Student: The target is the bacterial protein GlcG, with this sequence: MSAITLQQARDIIAASLAEGAKRGLKPLGILVLDAGGHLIAYERQDGASIGRFAVAMGKASGALQIGVSSRKIGEMAAERPTFVSSLAPLLPHGAVPAAGGVIVVDDKGSVLGAVGISGDTSDNDEICAIAGIAAAGLLVQS

The starting minibinder has this sequence: DDDDDDDEEAEGEGGRELRRAILRYLQQPPEPASQLEALEALKRAVAAATTHKERYAAFRAFLEKYDPEN

This is the structural model for those sequences.
Amino acid sequence: MSAITLQQARDIIAASLAEGAKRGLKPLGILVLDAGGHLIAYERQDGASIGRFAVAMGKASGALQIGVSSRKIGEMAAERPTFVSSLAPLLPHGAVPAAGGVIVVDDKGSVLGAVGISGDTSDNDEICAIAGIAAAGLLVQS
Amino acid sequence: DDDDDDDEEAEGEGGRELRRAILRYLQQPPEPASQLEALEALKRAVAAATTHKERYAAFRAFLEKYDPEN
């Protein structure tokens, strides 16, 4: 049973940043959490606001706590706004109901951790997270 | 307030079962009108809560009635 190593987290972040650069995105904050929801690594590009960490953390941590990507949480929040808004105070870092928090799994579907990105549109944040995970040879929970 | 006791509850089987019930509830259709009073009570209970134990209790009480597997 594998855990995300620091080197894998660095590889994820580097590839996520490269995808953002390729797409000409606004400056990003990118973090990787382990399966327990604890921070392995975080990088914030020059020019990204200091609030990027909190948003990226809420996306990734919220996804791990609820068990689905922050995109799916956003869809659930649109359908169940009272329940989802009441849920955030229960969670260690809340939940940000917008794309950009992606659960990382191994080839057997076991949860290894999550990636959270903030800085551009939620869709673009998620694209970068997926690219980073794939480049590190890990899989995305759908 | 100190949330240390809440950490033990969150990590135990009860906390895992509650999180599973939360996910099951979230996969249902949009909030129906019949649940509005209960949802407002949940919102008020969570807003008034000062510990995670109280927040867990509020969600447990709501899901006792509305978890599709109960």
């Amino acid at each position: 049973m594998s855990a995300i190593t620091l080197q894998q987290a660095r590889d994820i972040i580097a590839a996520s940043l490269a995808e953002g650069a390729k797409r000409g995105l606004k400056p990003l904050g990118i973090l990787v959490l382990d399966a327990g929801g604890h921070l392995i690594a975080y990088e914030r590009q020059d020019g990204a606001s200091i609030g990027r960490f909190a948003v990226a953390m809420g996306k990734a941590s919220g996804a791990l706590q609820i068990g689905v990507s922050s995109r799916k949480i956003g869809e659930m929040a649109a359908e169940r706004p009272t329940f989802v808004s009441s849920l955030a105070p229960l969670l260690p870092h809340g939940a940000v109901p917008a794309a950009g928090g992606v659960i990382v799994v191994d080839d057997k579907g076991s949860v290894l951790g999550a990636v959270g990105i903030s800085g551009d549109t939620s869709d673009n944040d998620e694209i970068c997270a997926i690219a980073g995970i794939a480049a590190a040879g890990l899989l995305v929970q759908s | 307030d100190d949330d240390d006791d809440d950490d033990e509850e969150a990590e135990g089987e009860g906390g895992r079962e509650l999180r599973r019930a939360i996910l099951r509830y979230l996969q249902q259709p949009p909030e129906p009108a019949s649940q509005l009073e209960a949802l407002e009570a949940l919102k008020r209970a969570v807003a008034a809560a000062t510990t995670h134990k109280e927040r867990y209790a509020a969600f447990r009480a709501f899901l006792e009635k509305y978890d599709p597997e109960n």

Tutor: All structures and outcomes here are computed predictions about the binding interface, not measurements.

Student: The first round changes the binder's L to F at position 42. What happens?

Tutor: The modelled interface deteriorates sharply. L42, in helix 3, rests against the target's F83, and with phenylalanine the binder has no reliable placement. The larger, rigid ring may not fit there. The starting design remains the incumbent, the best so far.

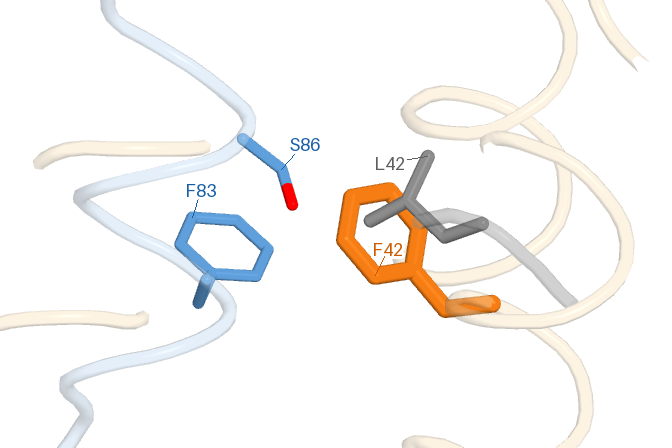
L to F at position 42 near target F83 and S86, with the old side chain gray, the new one orange and target residues blue. Here and below, any dashes link polar atoms that lie close in one sampled model; the discussion ignores those that don't recur across predictions.

Student: What about R to E at position 19?

Tutor: That design is far less likely to bind, by the model. R19, in helix 2, only grazes target Q65, and the variant's position is uncertain. Reversing the charge may matter, but so faint a contact hardly explains the loss.

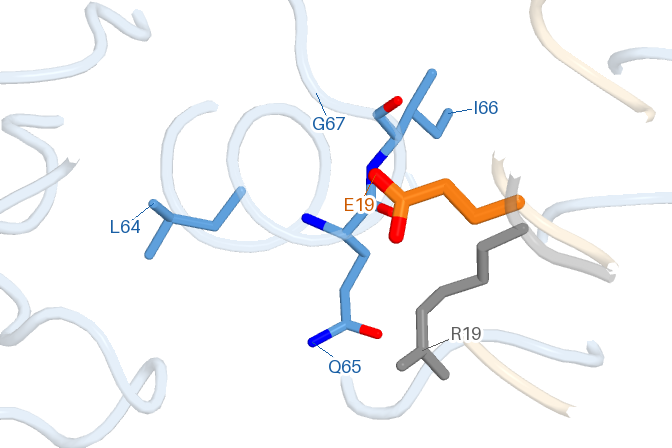
R to E at position 19, overlaid on the earlier pose, near target Q65 and I66.

Student: And R to M at position 19, with P to D at position 29?

Tutor: The modelled interface deteriorates badly, leaving no dependable arrangement. Binder P29 lies in a loop and hydrogen bonds through its backbone to target R80. Losing proline could loosen that loop, but R19 is gone too, so the blame cannot be assigned.

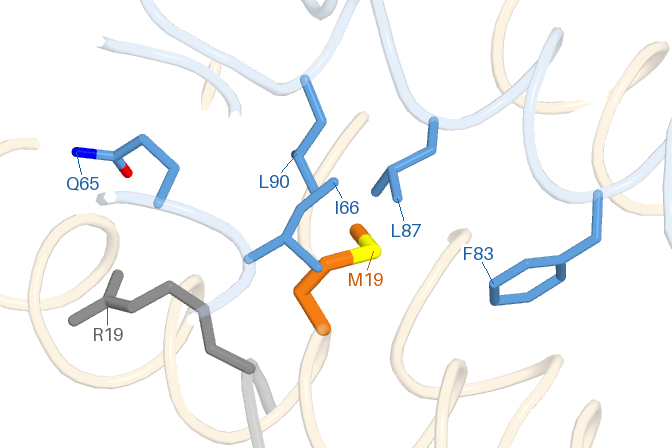
R to M at position 19, overlaid on the earlier pose, near target Q65, I66 and L87.

Student: Next is L to F at position 26, with E to L at position 31.

Tutor: By the model, binding is much less likely. L26, in helix 2, touches target M76 and F83, and its backbone bonds to target R80, which the binder's loop residue E31 just brushes. The variant cannot be placed with confidence, and either mutation could be responsible.

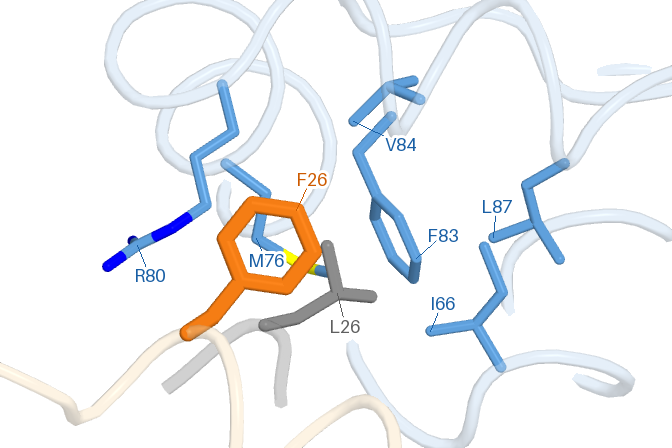
L to F at position 26, with target M76, R80 and F83.

Student: How does F to W at position 59 fare?

Tutor: It brings a large deterioration of the modelled interface. From helix 4, F59 nestles among target F83, S86, L87 and L90, while the tryptophan version finds no convincing fit. This mostly nonpolar patch may lack room for a double ring.

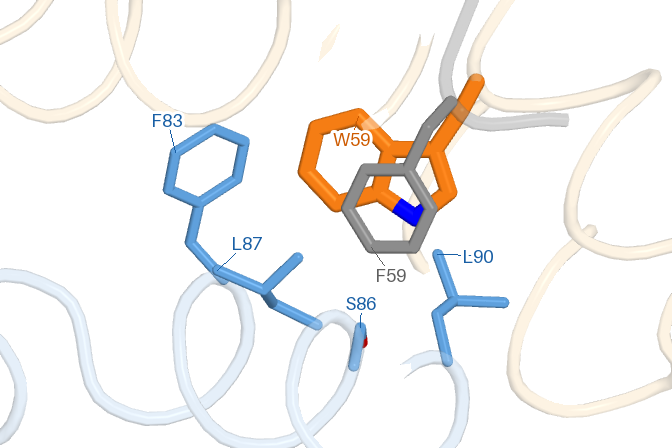
F to W at position 59, with target F83, S86, L87 and L90.

Student: What does Q to E at position 28 do?

Tutor: It makes the design far less likely to bind, by the model, and its placement doubtful. Binder Q28 bonds to target R80 through its backbone, which glutamate could also do, so the contacts leave this unexplained. An acid near an arginine is no guarantee of a salt bridge.

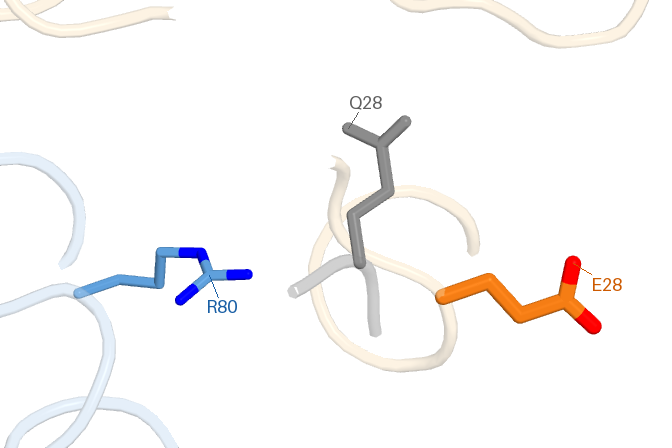
Q to E at position 28, beside target R80.

Student: Suppose L to F at position 26 comes with P to F at position 30.

Tutor: The modelled interface deteriorates. In the incumbent, L26 meets target M76 and F83, and the loop's P30 lies against target E79. With both rings added, no trustworthy arrangement emerges. Extra bulk or a looser loop could each account for that.

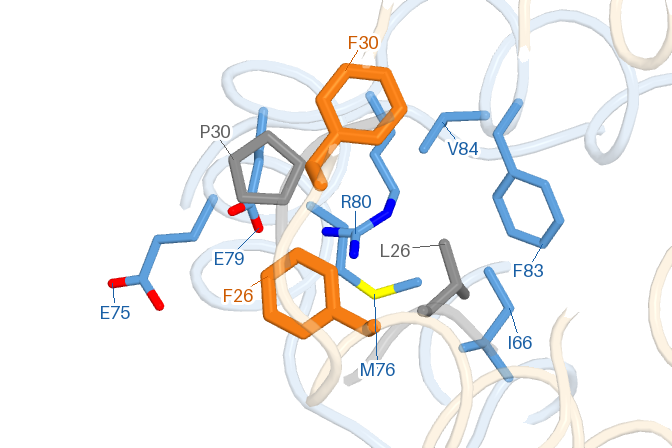
L to F at position 26 and P to F at position 30, with target M76, E79, R80 and F83.

Student: Then Q to M at position 28, with E to P at position 31?

Tutor: This pair is much less likely to bind, by the model. Both original residues sit by target R80, Q28 bonding to it and E31 scarcely reaching it. The variant's position is unresolved, and the effects of the two mutations cannot be separated.

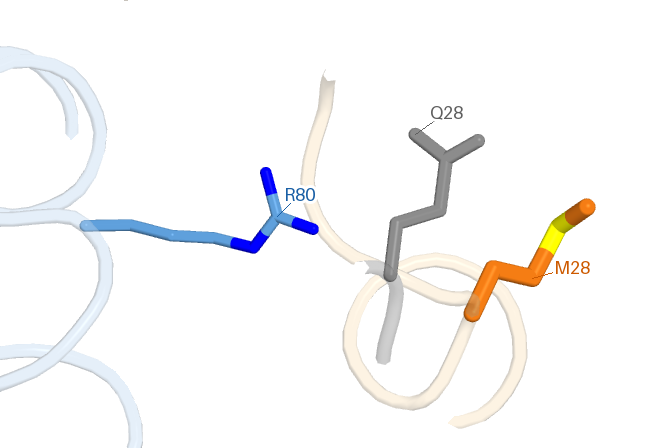
Q to M at position 28, overlaid on the earlier pose, beside target R80.

Student: What comes of L to A at position 26?

Tutor: The modelled interface deteriorates steeply, with no reliable placement. Alanine is probably too short to cover target M76 and F83 as leucine does. The incumbent is still the starting design.

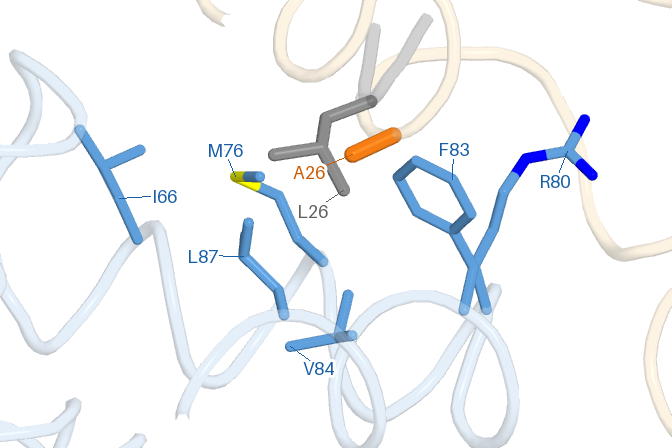
L to A at position 26, with target M76, R80 and F83.

Student: Now E to P at position 31, with E to L at position 40.

Tutor: The modelled interface improves, and both mutations enter the incumbent. P31 settles against target R80, which E31 only skimmed. Position 40, in helix 3, has no consistent contact either way, and binder L63 loses touch with target F83. Proline may stiffen the loop in a useful shape, though it is not tested alone and does not rescue the earlier variant carrying M28.

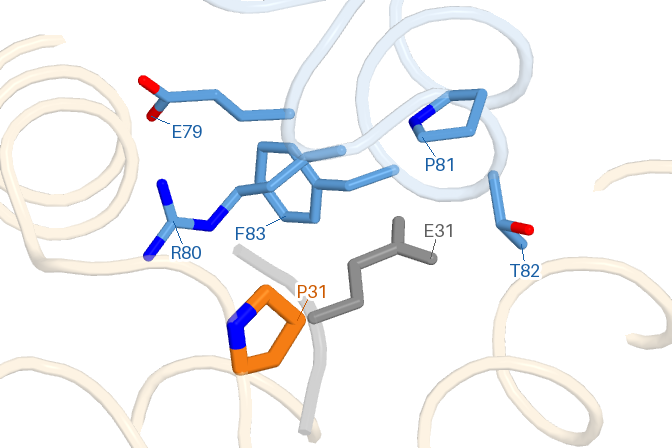
E to P at position 31, with target E79, R80 and P81.

Student: What about Q to S at position 28?

Tutor: The design is more likely to bind, by the model, and S28 is carried forward. The backbone bond to target R80 persists, so the contacts show no clear cause. A small, neutral polar residue may suit this turn better than glutamine, glutamate or methionine.

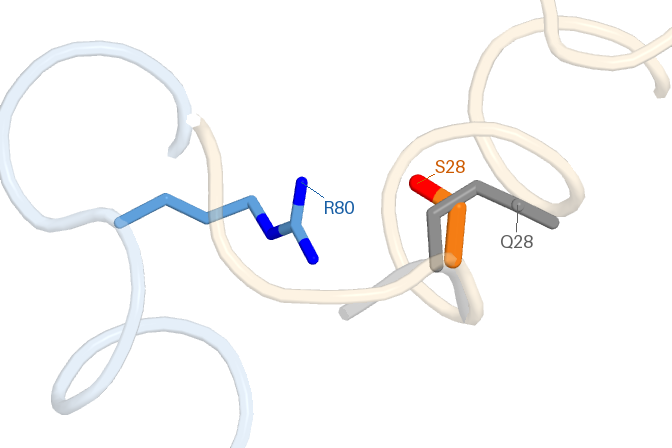
Q to S at position 28, beside target R80.

Student: And S to D at position 28, with L to M at position 39?

Tutor: Binding becomes far less likely, by the model. The incumbent's S28 bonds to target R80, and its L39, in helix 3, leans on target F83. The variant has no settled placement. This echoes the earlier acid at position 28, although methionine may contribute.

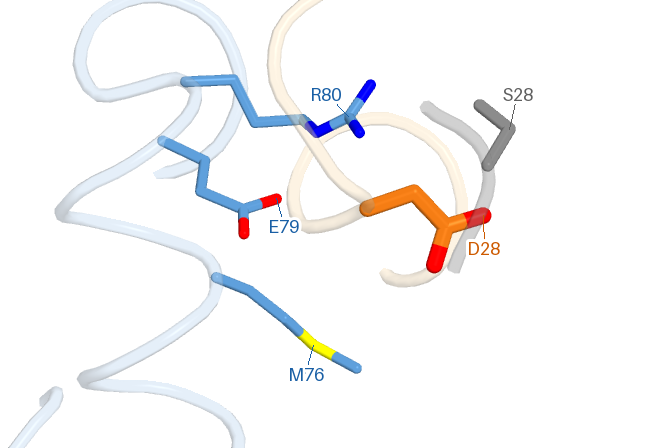
S to D at position 28, overlaid on the earlier pose, with target M76, E79 and R80.

Student: How about P to E at position 29, with P to R at position 30?

Tutor: The modelled interface deteriorates greatly. Binder P29 offers a backbone bond to target R80, while P30 here lightly touches target E79 and R80. Without them the arrangement is uncertain. Proline restricts backbone motion, so removing two may leave the loop too flexible.

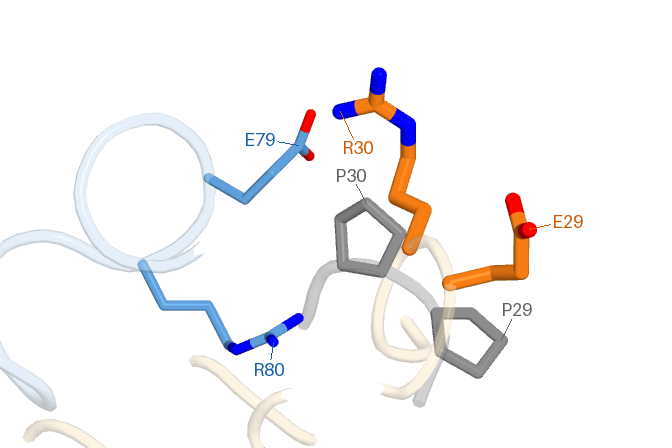
P to E at position 29 and P to R at position 30, with target E79 and R80.

Student: The next round has P to L at position 31 and Y to F at position 56.

Tutor: By the model, that design is less likely to bind. L31 loses proline's contact with target R80, although binder S28 gains a hydrogen bond to that arginine. In helix 4, F56 covers target L90 as tyrosine does. The lost proline is the likelier cause, but the pair cannot prove it.

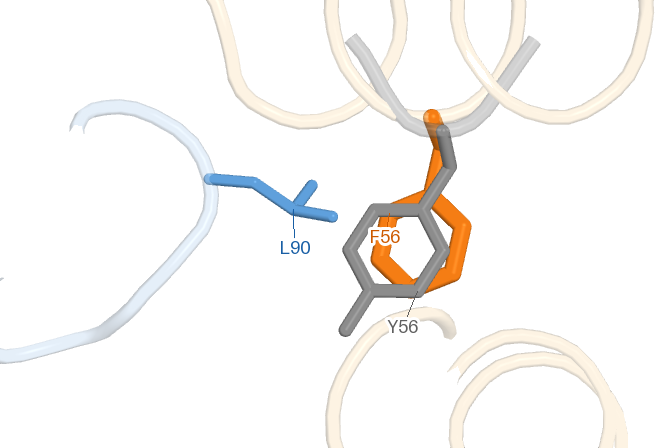
Y to F at position 56, beside target L90.

Student: What follows from H to Q at position 52?

Tutor: The modelled interface improves, and Q52 joins the incumbent. Like histidine, this helix 4 glutamine lies against target L90, but it also hydrogen bonds to that residue's backbone. Its flexible amide probably reaches a partner that the ring cannot.

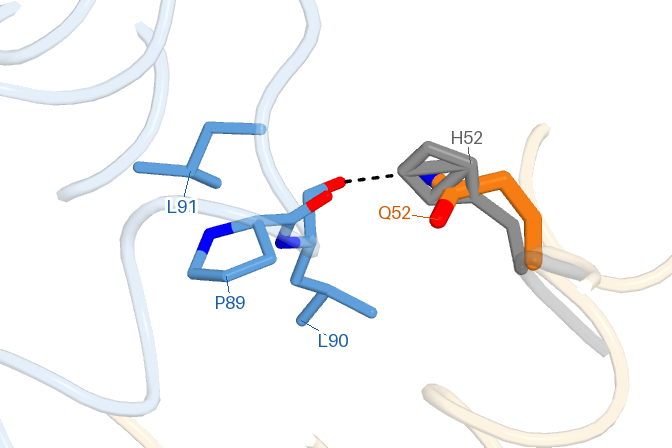
H to Q at position 52, with target P89, L90 and L91.

Student: And P to S at position 32, with L to E at position 39?

Tutor: The result is more likely to bind, by the model, so both are kept. Loop position 32 has no lasting contact before or after. E39 rests on target T82 and F83 as leucine does, presumably using its nonpolar stem. Elsewhere, binder R19 now presses on target Q65, binder L23 meets target V68, and binder Q52 adds a bond to the backbone of target P89. That suggests a small shift in seating, which neither mutation can claim alone.

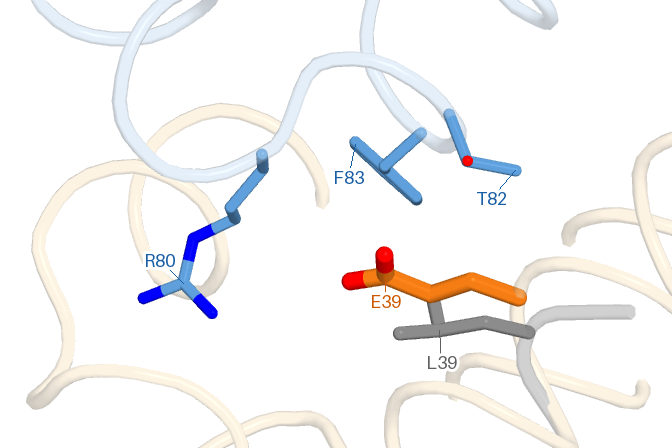
L to E at position 39, with target R80, T82 and F83.

Student: What does L to F at position 26 do by itself?

Tutor: The modelled interface deteriorates severely, so leucine stays. F26 keeps the contacts with target M76 and F83 and adds V84 and L87, while binder L42 reaches target S86. More contacts need not mean a better fit, and the ring may strain the packing. Together with the alanine result, this suggests a site sized for leucine.

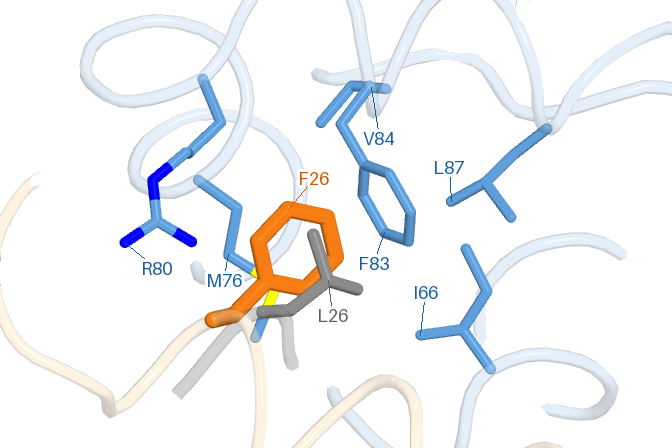
L to F at position 26, with target M76, F83, V84 and L87.

Student: What about D to E at position 7, with L to E at position 40?

Tutor: The modelled interface is essentially unchanged, and the incumbent stands. Position 7, in helix 1, has no regular contact with either residue in place. E40 hydrogen bonds to target T82, which L40 only grazes, but an exposed bond may gain little over bonding to water. This also hints that P31 matters more than L40 in their earlier pairing.

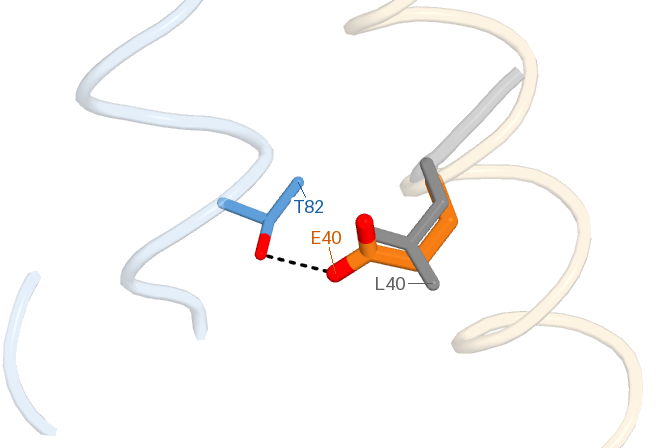
L to E at position 40, beside target T82.

Student: Which design is best overall?

Tutor: It is the incumbent carrying S28, P31, S32, E39, L40 and Q52. By the model, it is far more likely to bind than the start, and its interface is predicted with confidence. Its sequence is: DDDDDDDEEAEGEGGRELRRAILRYLQSPPPSASQLEAELALKRAVAAATTQKERYAAFRAFLEKYDPEN

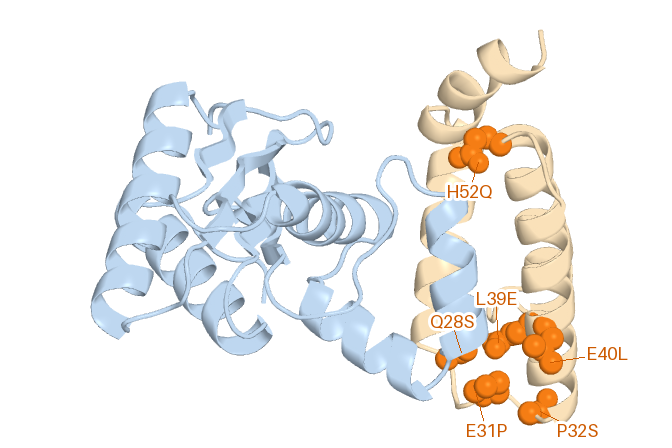
The final complex, with the target pale blue, the binder pale orange and side chains that differ from the start as orange spheres.

Student: So what does this target want from a binder?

Tutor: The predictions favor closely fitted nonpolar side chains around target F83, supplied by binder I22, Y25, L26, L42, F59 and F62. Leucine is preferred at 26 and 42, and phenylalanine at 59, over the replacements tried. Nearby, binder V46 and R55 cover target P89, binder Y56 covers target L90, and glutamine at 52 bonds to the backbone of both. Glutamate is accommodated at 39, beside target T82 and F83.

They also favor a proline-rich loop around target R80, with backbone bonds from binder Y25, S28 and P29, a small serine at 28 that adds its own hydrogen bond, and prolines at 29 through 31. Arginine is worth keeping at 19, next to target Q65. They argue against larger rings at 26, 42 or 59, alanine at 26, acids at 19 or 28, and replacing those three prolines, though the evidence on the prolines comes only from paired mutations.